# A nanobody against a Eubacteriales PH domain-containing protein

An asparagine stood out on the helical face of the target, a PH domain-containing protein from Eubacteriales, because both CDR1 and CDR2 of the starting nanobody converged on it. The structures described here, and all effects on binding, were computed rather than measured.

Target sequence: MTKRERDNWIVNIENTAAVIESQLGAAVVEAVFRRYGAHGTGDLRSSDLPDIFSELYAIEADLN

Starting nanobody: QVQLVESGGGLVQAGGSLRLSCAASGFTSSIYVTHWYRQAPGKEREWVAAIGNRSSSTHYADSVKGRFTISRDNAKNTVYLQMNSLKPEDTAVYYCNVDEVLGPPEFEEYWGQGTQVTVSA

A model of the two together, with the target as the first chain:
């Protein structure tokens, strides 16, 4: 995965995480990241990025 | 359809500054990423910077970090690229690009027409 591709996934994850954090609190986002062995976007494995994004997207969809 | 219009390009002496604008309209999704790319003659298109529409974080290519700043004004649906300490090697056509999330894994990509930046020695 190129740096550009990785950074694009990271921005999409951050966009979704920001809304979840504002509505449900930081602990919800932290718990999702922890299941992928991460503390934030910087230590996510590139192979996990599509999966964690899809999970966060589904959580945000449920907020409506 | 998403429409992107860049502006702010021009001719500037080395060490100078320019601010590029990317005005956007027609989004159908609440999640999208705006990028700046550039392409110099005879070179491949190079990613420069990215900003999401919902988070405050920004991302930069190493070649521009510390000199360029990406920002957004959501009221105007406009993303900016502030370019400081410009060098002749920054000479390129600068493109605005949007990656719109339709629903994972579905994304749609849009490009502006480009704006020329020329930095003279």
């Amino acid at each position: 995965m190129t740096k550009r591709e990785r950074d694009n996934w990271i921005v999409n994850i951050e966009n979704t995480a920001a809304v979840i954090e504002s509505q449900l609190g930081a602990a919800v986002v932290e718990a999702v990241f922890r299941r992928y062995g991460a503390h934030g976007t910087g230590d996510l494995r590139s192979s996990d990025l599509p999966d964690i994004f899809s999970e966060l997207y589904a959580i945000e969809a449920d907020l409506n | 359809q998403v429409q992107l219009v860049e502006s702010g390009g021009g001719l500037v002496q080395a060490g100078g500054s320019l601010r590029l604008s990317c005005a956007a309209s027609g989004f159908t999704s609440s999640i999208y990423v705006t990028h700046w790319y550039r392409q110099a003659p005879g070179k491949e298109r190079e990613w420069v910077a990215a900003i999401g529409n919902r988070s405050s974080s920004t991302h930069y290519a190493d070649s521009v970090k510390g000199r360029f700043t990406i920002s957004r004004d959501n009221a105007k649906n406009t993303v900016y690229l502030q370019m400081n300490s410009l060098k002749p090697e920054d000479t390129a056509v600068y493109y605005c690009n949007v990656d719109e999330v339709l629903g994972p894994p579905e994304f749609e990509e849009y490009w502006g027409q480009g704006t020329q930046v020329t930095v003279s020695a």

Numbering runs sequentially along each chain, with no antibody scheme. The asparagine was target Asn15, hydrogen-bonded by binder Tyr32, Asn53, Arg54 and Ser55. CDR2 also reached target Glu14, CDR3 covered the target's aromatic Trp9, Phe53 and Tyr57, and the framework met target Arg4. Each mutant was built on and compared with the reference, meaning the best design up to that point.

1. With L102I in place, the nanobody was predicted to bind worse. Leu102 in CDR3 had only grazed target Tyr57, yet the isoleucine mutant could not be placed reliably on the target. So small a contact does not explain the loss, though branching next to the backbone may have disturbed the loop.

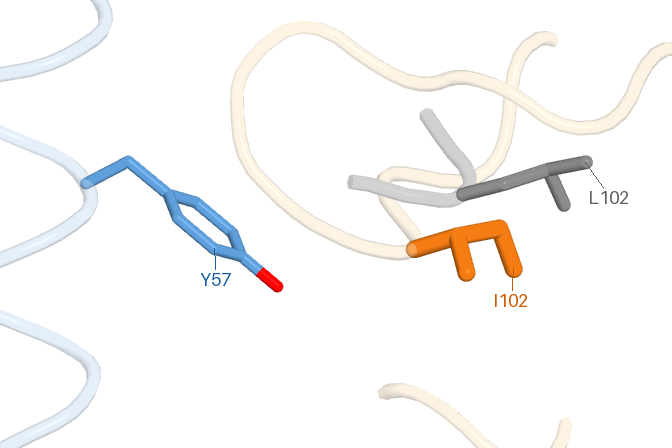
The L102I swap beside target Tyr57, with the old side chain gray, the new one orange and the target blue. In every panel, a dashed line is a polar contact in that particular model; the description keeps to bonds found in a majority of the models.

2. Once A50Y+H59Y was introduced, the nanobody became a far weaker binder in the model. In CDR2, His59 had rested against target Ile10 and Val11 and hydrogen-bonded to Glu14, while Ala50 just reached Val11. No dependable binding arrangement emerged for the mutant. The tyrosines may have crowded the helix, but neither was tested alone.

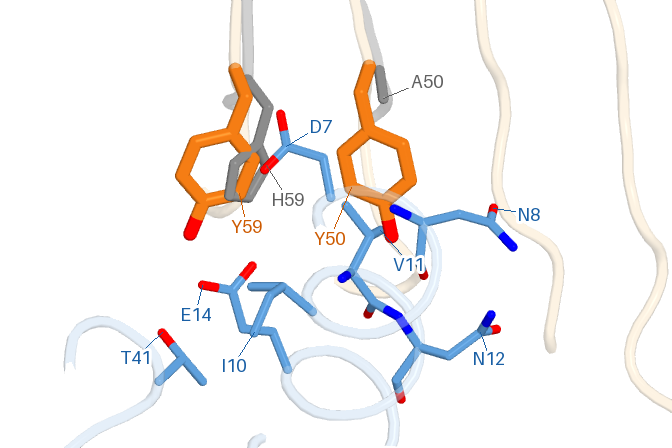
A50Y+H59Y laid onto the earlier design's pose, near target Ile10, Val11 and Glu14.

3. The I51L+S57D mutant showed a large loss of predicted affinity. Binder Ile51 had lightly brushed target Val11, and Ser57, also in CDR2, had hydrogen-bonded to target Glu14. The mutant's placement was uncertain. Repulsion between the new aspartate and that glutamate is a reasonable inference, although Leu51 may have contributed.

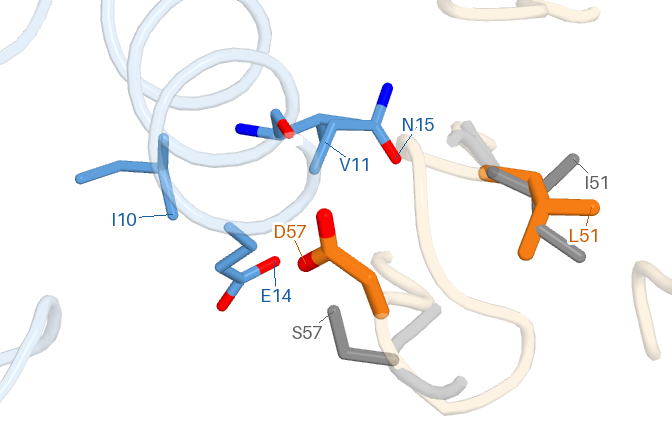
I51L+S57D laid onto the earlier design's pose, near target Val11, Glu14 and Asn15.

4. For H35Y, computed affinity worsened. His35 in CDR1 had lain against target Asn8 and hydrogen-bonded to it, whereas the tyrosine mutant gave no trustworthy complex. The longer side chain may not have fitted that space. The starting design remained the reference.

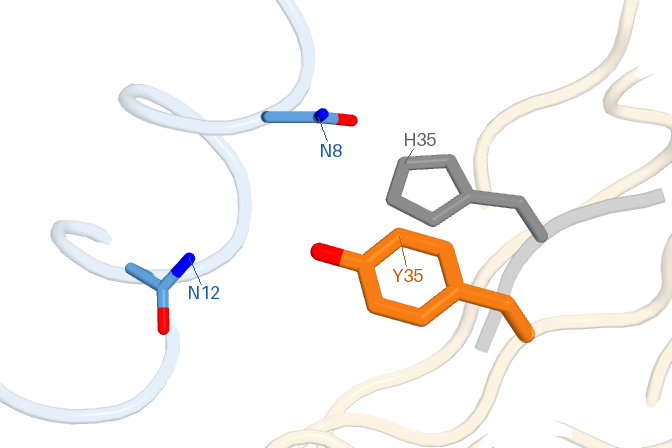
H35Y with target Asn8 and Asn12.

5. When the binder carried I31L+R54A, its predicted affinity rose. In CDR1, Ile31 had leaned on target Tyr57, and leucine extended that contact to Asn15, Thr16 and Glu60. In CDR2, Ala54 kept the backbone hydrogen bond to target Asn15 but gave up arginine's packing against Asn15 and Val19 and its salt bridge to Glu60. Elsewhere, binder Ser30 gained a hydrogen bond to target Glu60, while binder His35 and Tyr37 lost their contacts with target Asn8 and Arg4, respectively. Leucine's broader fit could have outweighed the losses, though this mutant alone could not apportion credit. Both swaps were carried forward.

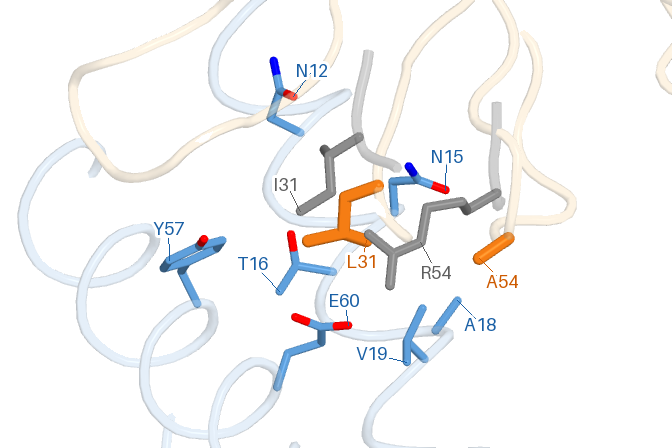
I31L+R54A with target Asn15, Thr16, Val19, Tyr57 and Glu60.

6. With S30R+D99E in place, the nanobody was expected to bind better. Arg30 in CDR1 replaced serine's hydrogen bond to target Glu60 with a salt bridge and also lay against target Asn64. In CDR3, Asp99 had lacked a stable contact in the reference, but glutamate, one methylene longer, hydrogen-bonded to target Asn8 and Asn12. Added reach plausibly helped at either position or both, and the pair entered the reference together.

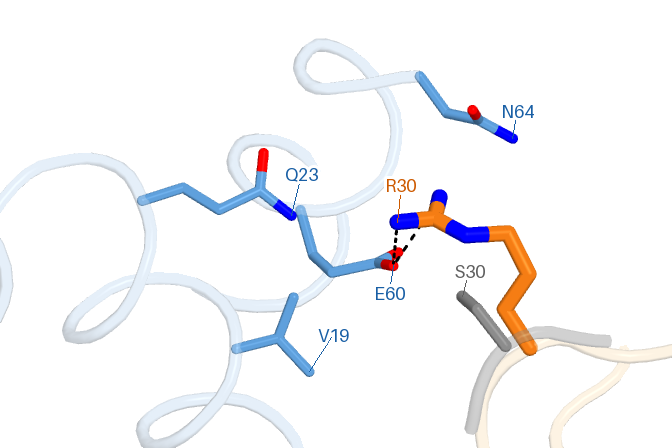
S30R with target Val19, Gln23, Glu60 and Asn64.

7. Introducing L31W made the nanobody a far weaker predicted binder. The tryptophan touched target Val19 and Glu60 and hydrogen-bonded to the latter, but abandoned leucine's contacts with Asn15, Thr16 and Tyr57. Binder Arg30 also came away from target Asn64. The indole was probably too large for the recess that leucine occupied, and a new hydrogen bond did not compensate.

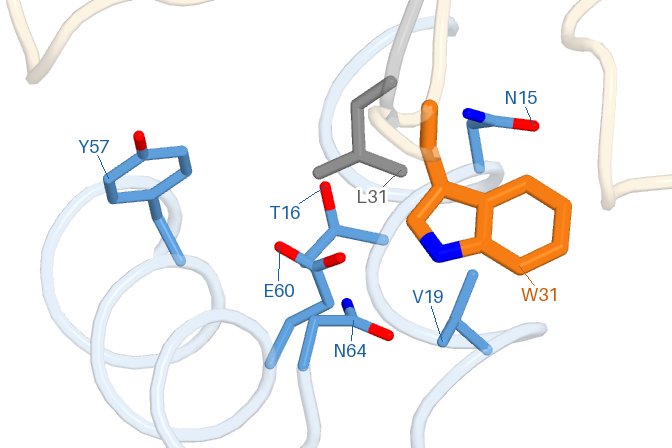
L31W with target Thr16, Val19, Tyr57 and Glu60.

8. The L31I mutant brought a large loss in computed affinity. Isoleucine kept target Thr16 and Glu60 and picked up Val19, but lost Asn15 and Tyr57. Binder Arg30 and Phe107 also left target Asn64 and Asn12, respectively. Because this reversed only one swap from mutant 5, it showed that leucine mattered in its own right. The two residues are isomers, so the position of the branch was the likely cause.

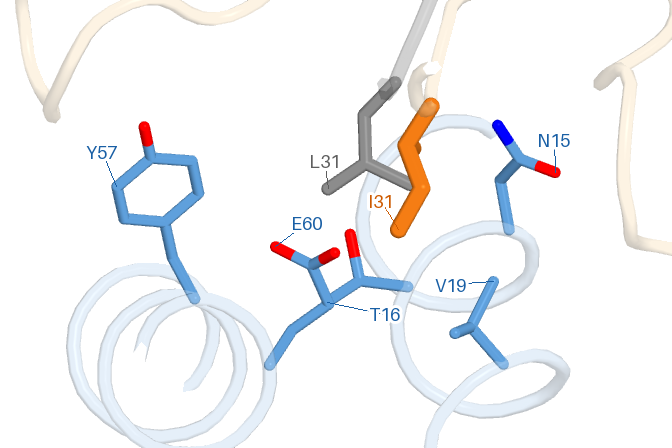
L31I with target Asn15, Thr16, Val19, Tyr57 and Glu60.

9. After G52S, modelled affinity worsened. Gly52 in CDR2 had made only glancing contact with target Val11 and Asn15. Serine pressed against Asn15 and hydrogen-bonded to it, but binder Asn53 lost its backbone hydrogen bond to that residue, and binder Ser55 lost its packing there. The added side chain seemed to intrude on a loop already well fitted around the asparagine.

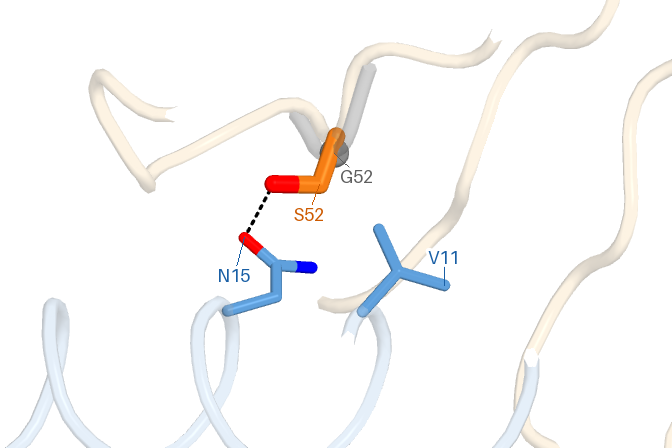
G52S with target Val11 and Asn15.

10. When the binder carried R30K, its expected affinity fell. Arginine's salt bridge to target Glu60 and contact with Asn64 gave way to a hydrogen bond from lysine to the backbone of target Leu63. Binder Phe107 also lost target Trp9. Positive charge alone was apparently insufficient, and the flat guanidinium group may have suited this edge of the site better.

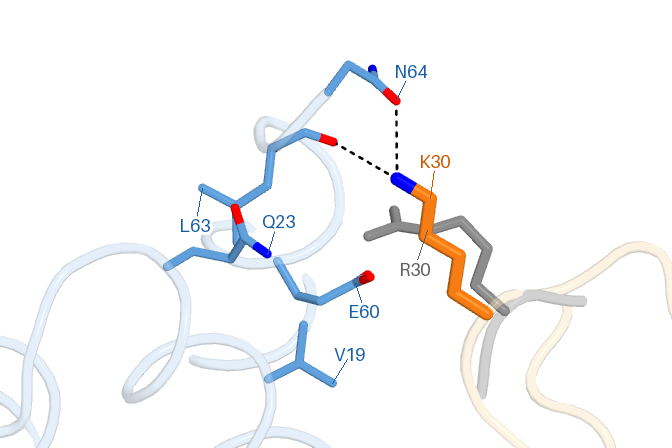
R30K with target Glu60, Leu63 and Asn64.

11. With P105G in place, the nanobody was predicted to bind better. Pro105 in CDR3 had only skimmed target Trp9, and glycine made no lasting contact. Binder Leu31, Pro104 and Phe107 actually lost contact with target Asn15, Phe53 and Asn12, respectively, so the contacts do not explain the gain. Removing the second of two consecutive prolines may have let the loop relax. This mutant became the reference.

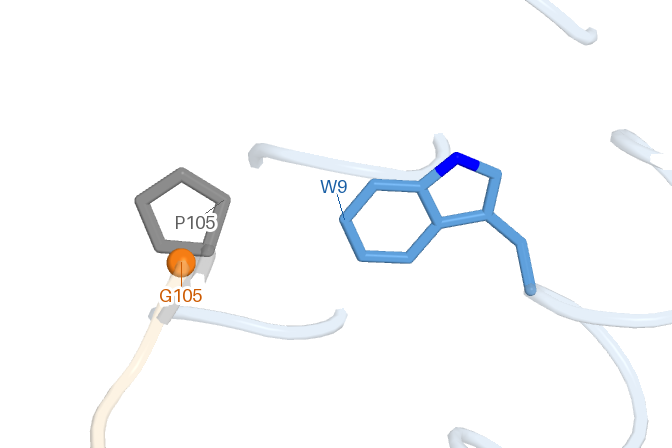
P105G with target Trp9.

12. Once L31M was introduced, the nanobody became a much weaker binder in the prediction. Methionine touched target Thr16, Tyr57 and Glu60, just as leucine had, so the identity of its partners offers no explanation. A flexible, unbranched chain might fill the same space less snugly and cost more to hold still.

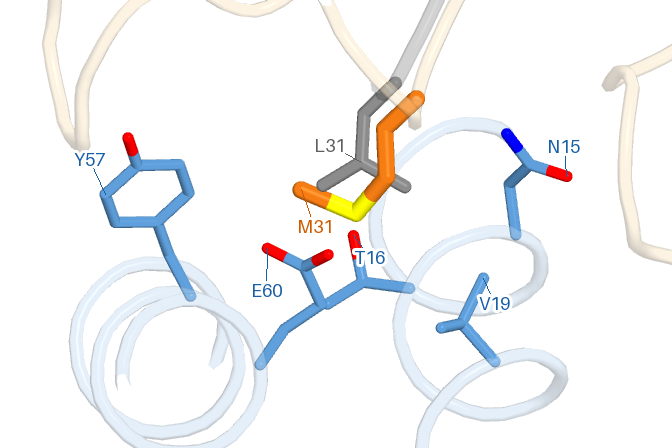
L31M with target Thr16, Tyr57 and Glu60.

13. The L31V+S57K mutant gave a large loss of predicted affinity. The shorter valine retained target Glu60 but no longer reached Thr16 or Tyr57, and binder Arg30 lost target Asn64. Binder Lys57 lay against target Glu14 without serine's hydrogen bond and, despite its opposite charge, formed no salt bridge. Either swap could have done the damage.

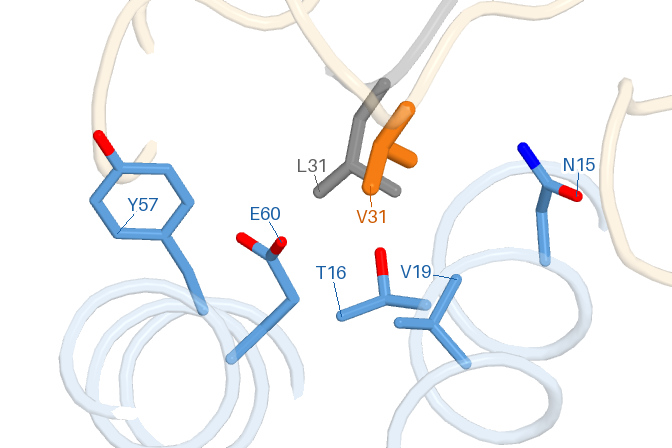
L31V with target Thr16, Tyr57 and Glu60.

14. For A50G+A54G, computed affinity worsened sharply. Gly50 lost alanine's faint contact with target Val11, while Gly54 kept the backbone hydrogen bond to target Asn15. Binder Ser55 no longer nestled against that asparagine. These changes seem small for such a drop, and I suspect the extra glycines left CDR2 too mobile.

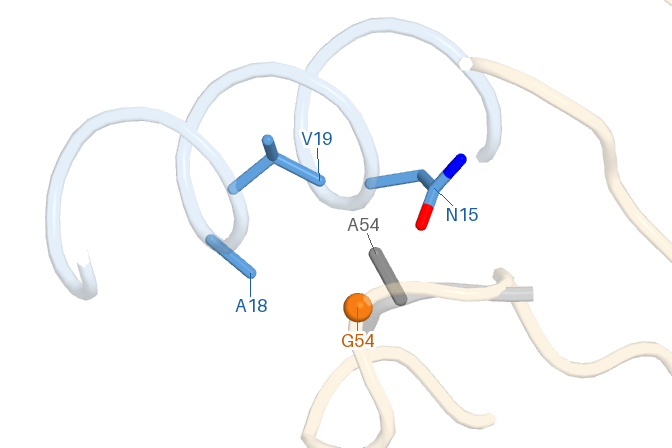
A54G with target Asn15, Ala18 and Val19.

15. When the binder carried R30K+P104Q, its modelled affinity fell. Lys30 hydrogen-bonded to target Asn64, against which arginine had rested. Gln104 in CDR3 preserved proline's contacts with target Ser54 and Tyr57 and added a hydrogen bond to that serine's backbone, and binder Leu31 regained target Asn15. The contacts thus gave little sign of trouble. R30K had been unfavorable alone in an earlier reference, so the effect of glutamine remained unresolved.

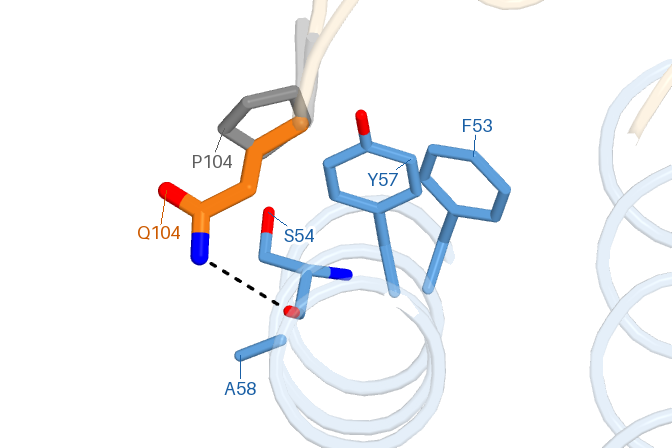
P104Q with target Phe53, Ser54, Tyr57 and Ala58.

16. With N53S+S57H in place, the nanobody was expected to bind worse. In CDR2, Ser53 maintained asparagine's hydrogen bonding to target Asn15, but His57 merely touched target Glu14, where serine had made a hydrogen bond. Binder Arg30 shifted from target Asn64 to Val19, and binder Ser55 lost its packing against target Asn15. The missing bond to Glu14 is a plausible cause, although neither swap was isolated.

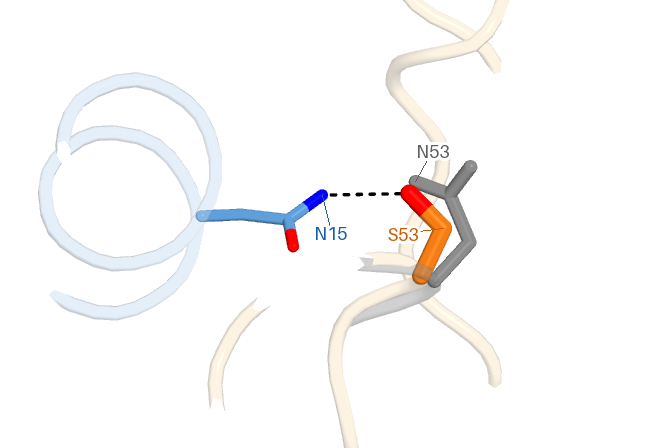
N53S with target Asn15.

17. Once A54R was introduced, the nanobody was predicted to be neither appreciably tighter nor weaker. The restored arginine kept the backbone hydrogen bond to target Asn15 and reached Val19, without recovering its original salt bridge to Glu60. Binder Leu31 again touched target Asn15. Taken with mutant 8, this suggested that I31L had supplied the gain in mutant 5. The reference kept alanine.

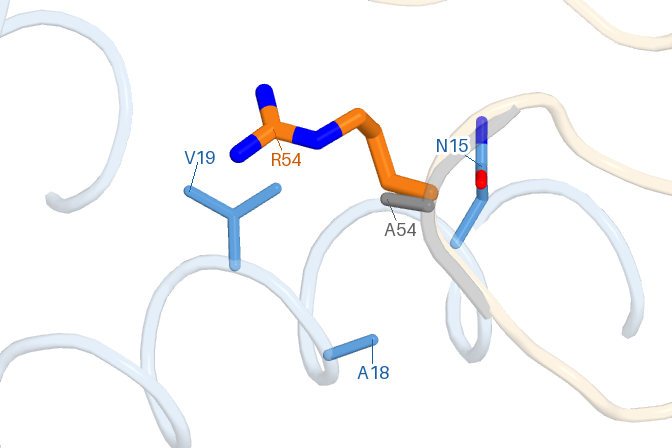
A54R with target Asn15, Ala18 and Val19.

18. The A54L mutant showed a loss of computed affinity. Like arginine, leucine preserved the backbone hydrogen bond to target Asn15 and added contact with Val19, so neither contacts nor bulk alone explain the difference. A branched, wholly nonpolar side chain may have been less comfortable in this part of CDR2. Alanine stayed.

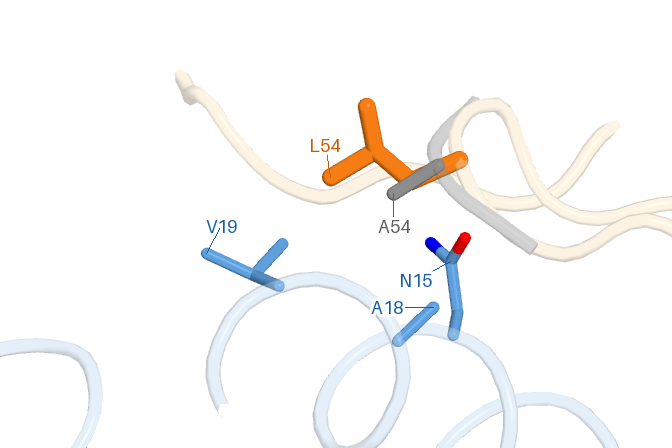
A54L with target Asn15, Ala18 and Val19.

The best design overall was mutant 11, carrying S30R+I31L+R54A+D99E+P105G. It was predicted to bind far better than the starting nanobody, and its interface was modelled with confidence.

Final nanobody: QVQLVESGGGLVQAGGSLRLSCAASGFTSRLYVTHWYRQAPGKEREWVAAIGNASSSTHYADSVKGRFTISRDNAKNTVYLQMNSLKPEDTAVYYCNVEEVLGPGEFEEYWGQGTQVTVSA

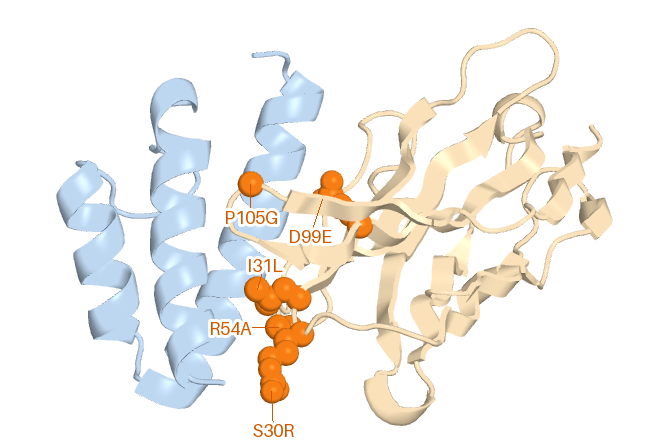
The whole final complex, with the target pale blue, the binder pale orange and the side chains that differ from the start as orange spheres.

The predictions favored, most clearly, leucine at binder position 31, seated against target Thr16, Tyr57 and Glu60. Beside it they preferred arginine to lysine at position 30, near target Asn64. Binder Glu99 bonded to target Asn8 and Asn12, though its benefit was never separated from that of Arg30. In CDR3, the nonpolar Val101, Pro104 and Phe107 covered the target's aromatic patch, and glycine was preferred to proline at position 105.

Around target Asn15, the favored design kept backbone hydrogen bonds from binder residues 32 and 53 to 55, with glycine at 52 and either alanine or arginine acceptable at 54. It also kept Ser57 and His59 as hydrogen-bond partners for target Glu14, Val33 against target Val11, and His35, Tyr37 and Trp47 around target Arg4.

The predictions argued against tryptophan, isoleucine or methionine at binder position 31, tyrosine at 35, serine at 52, leucine at 54 and isoleucine at 102. Changes at 50, 57 and 59 also looked unfavorable, but were seen only in paired swaps. On this target, an added hydrogen bond was generally not predicted to be worth disturbing the fit of the binder's Leu31 or of the loop around the target's Asn15.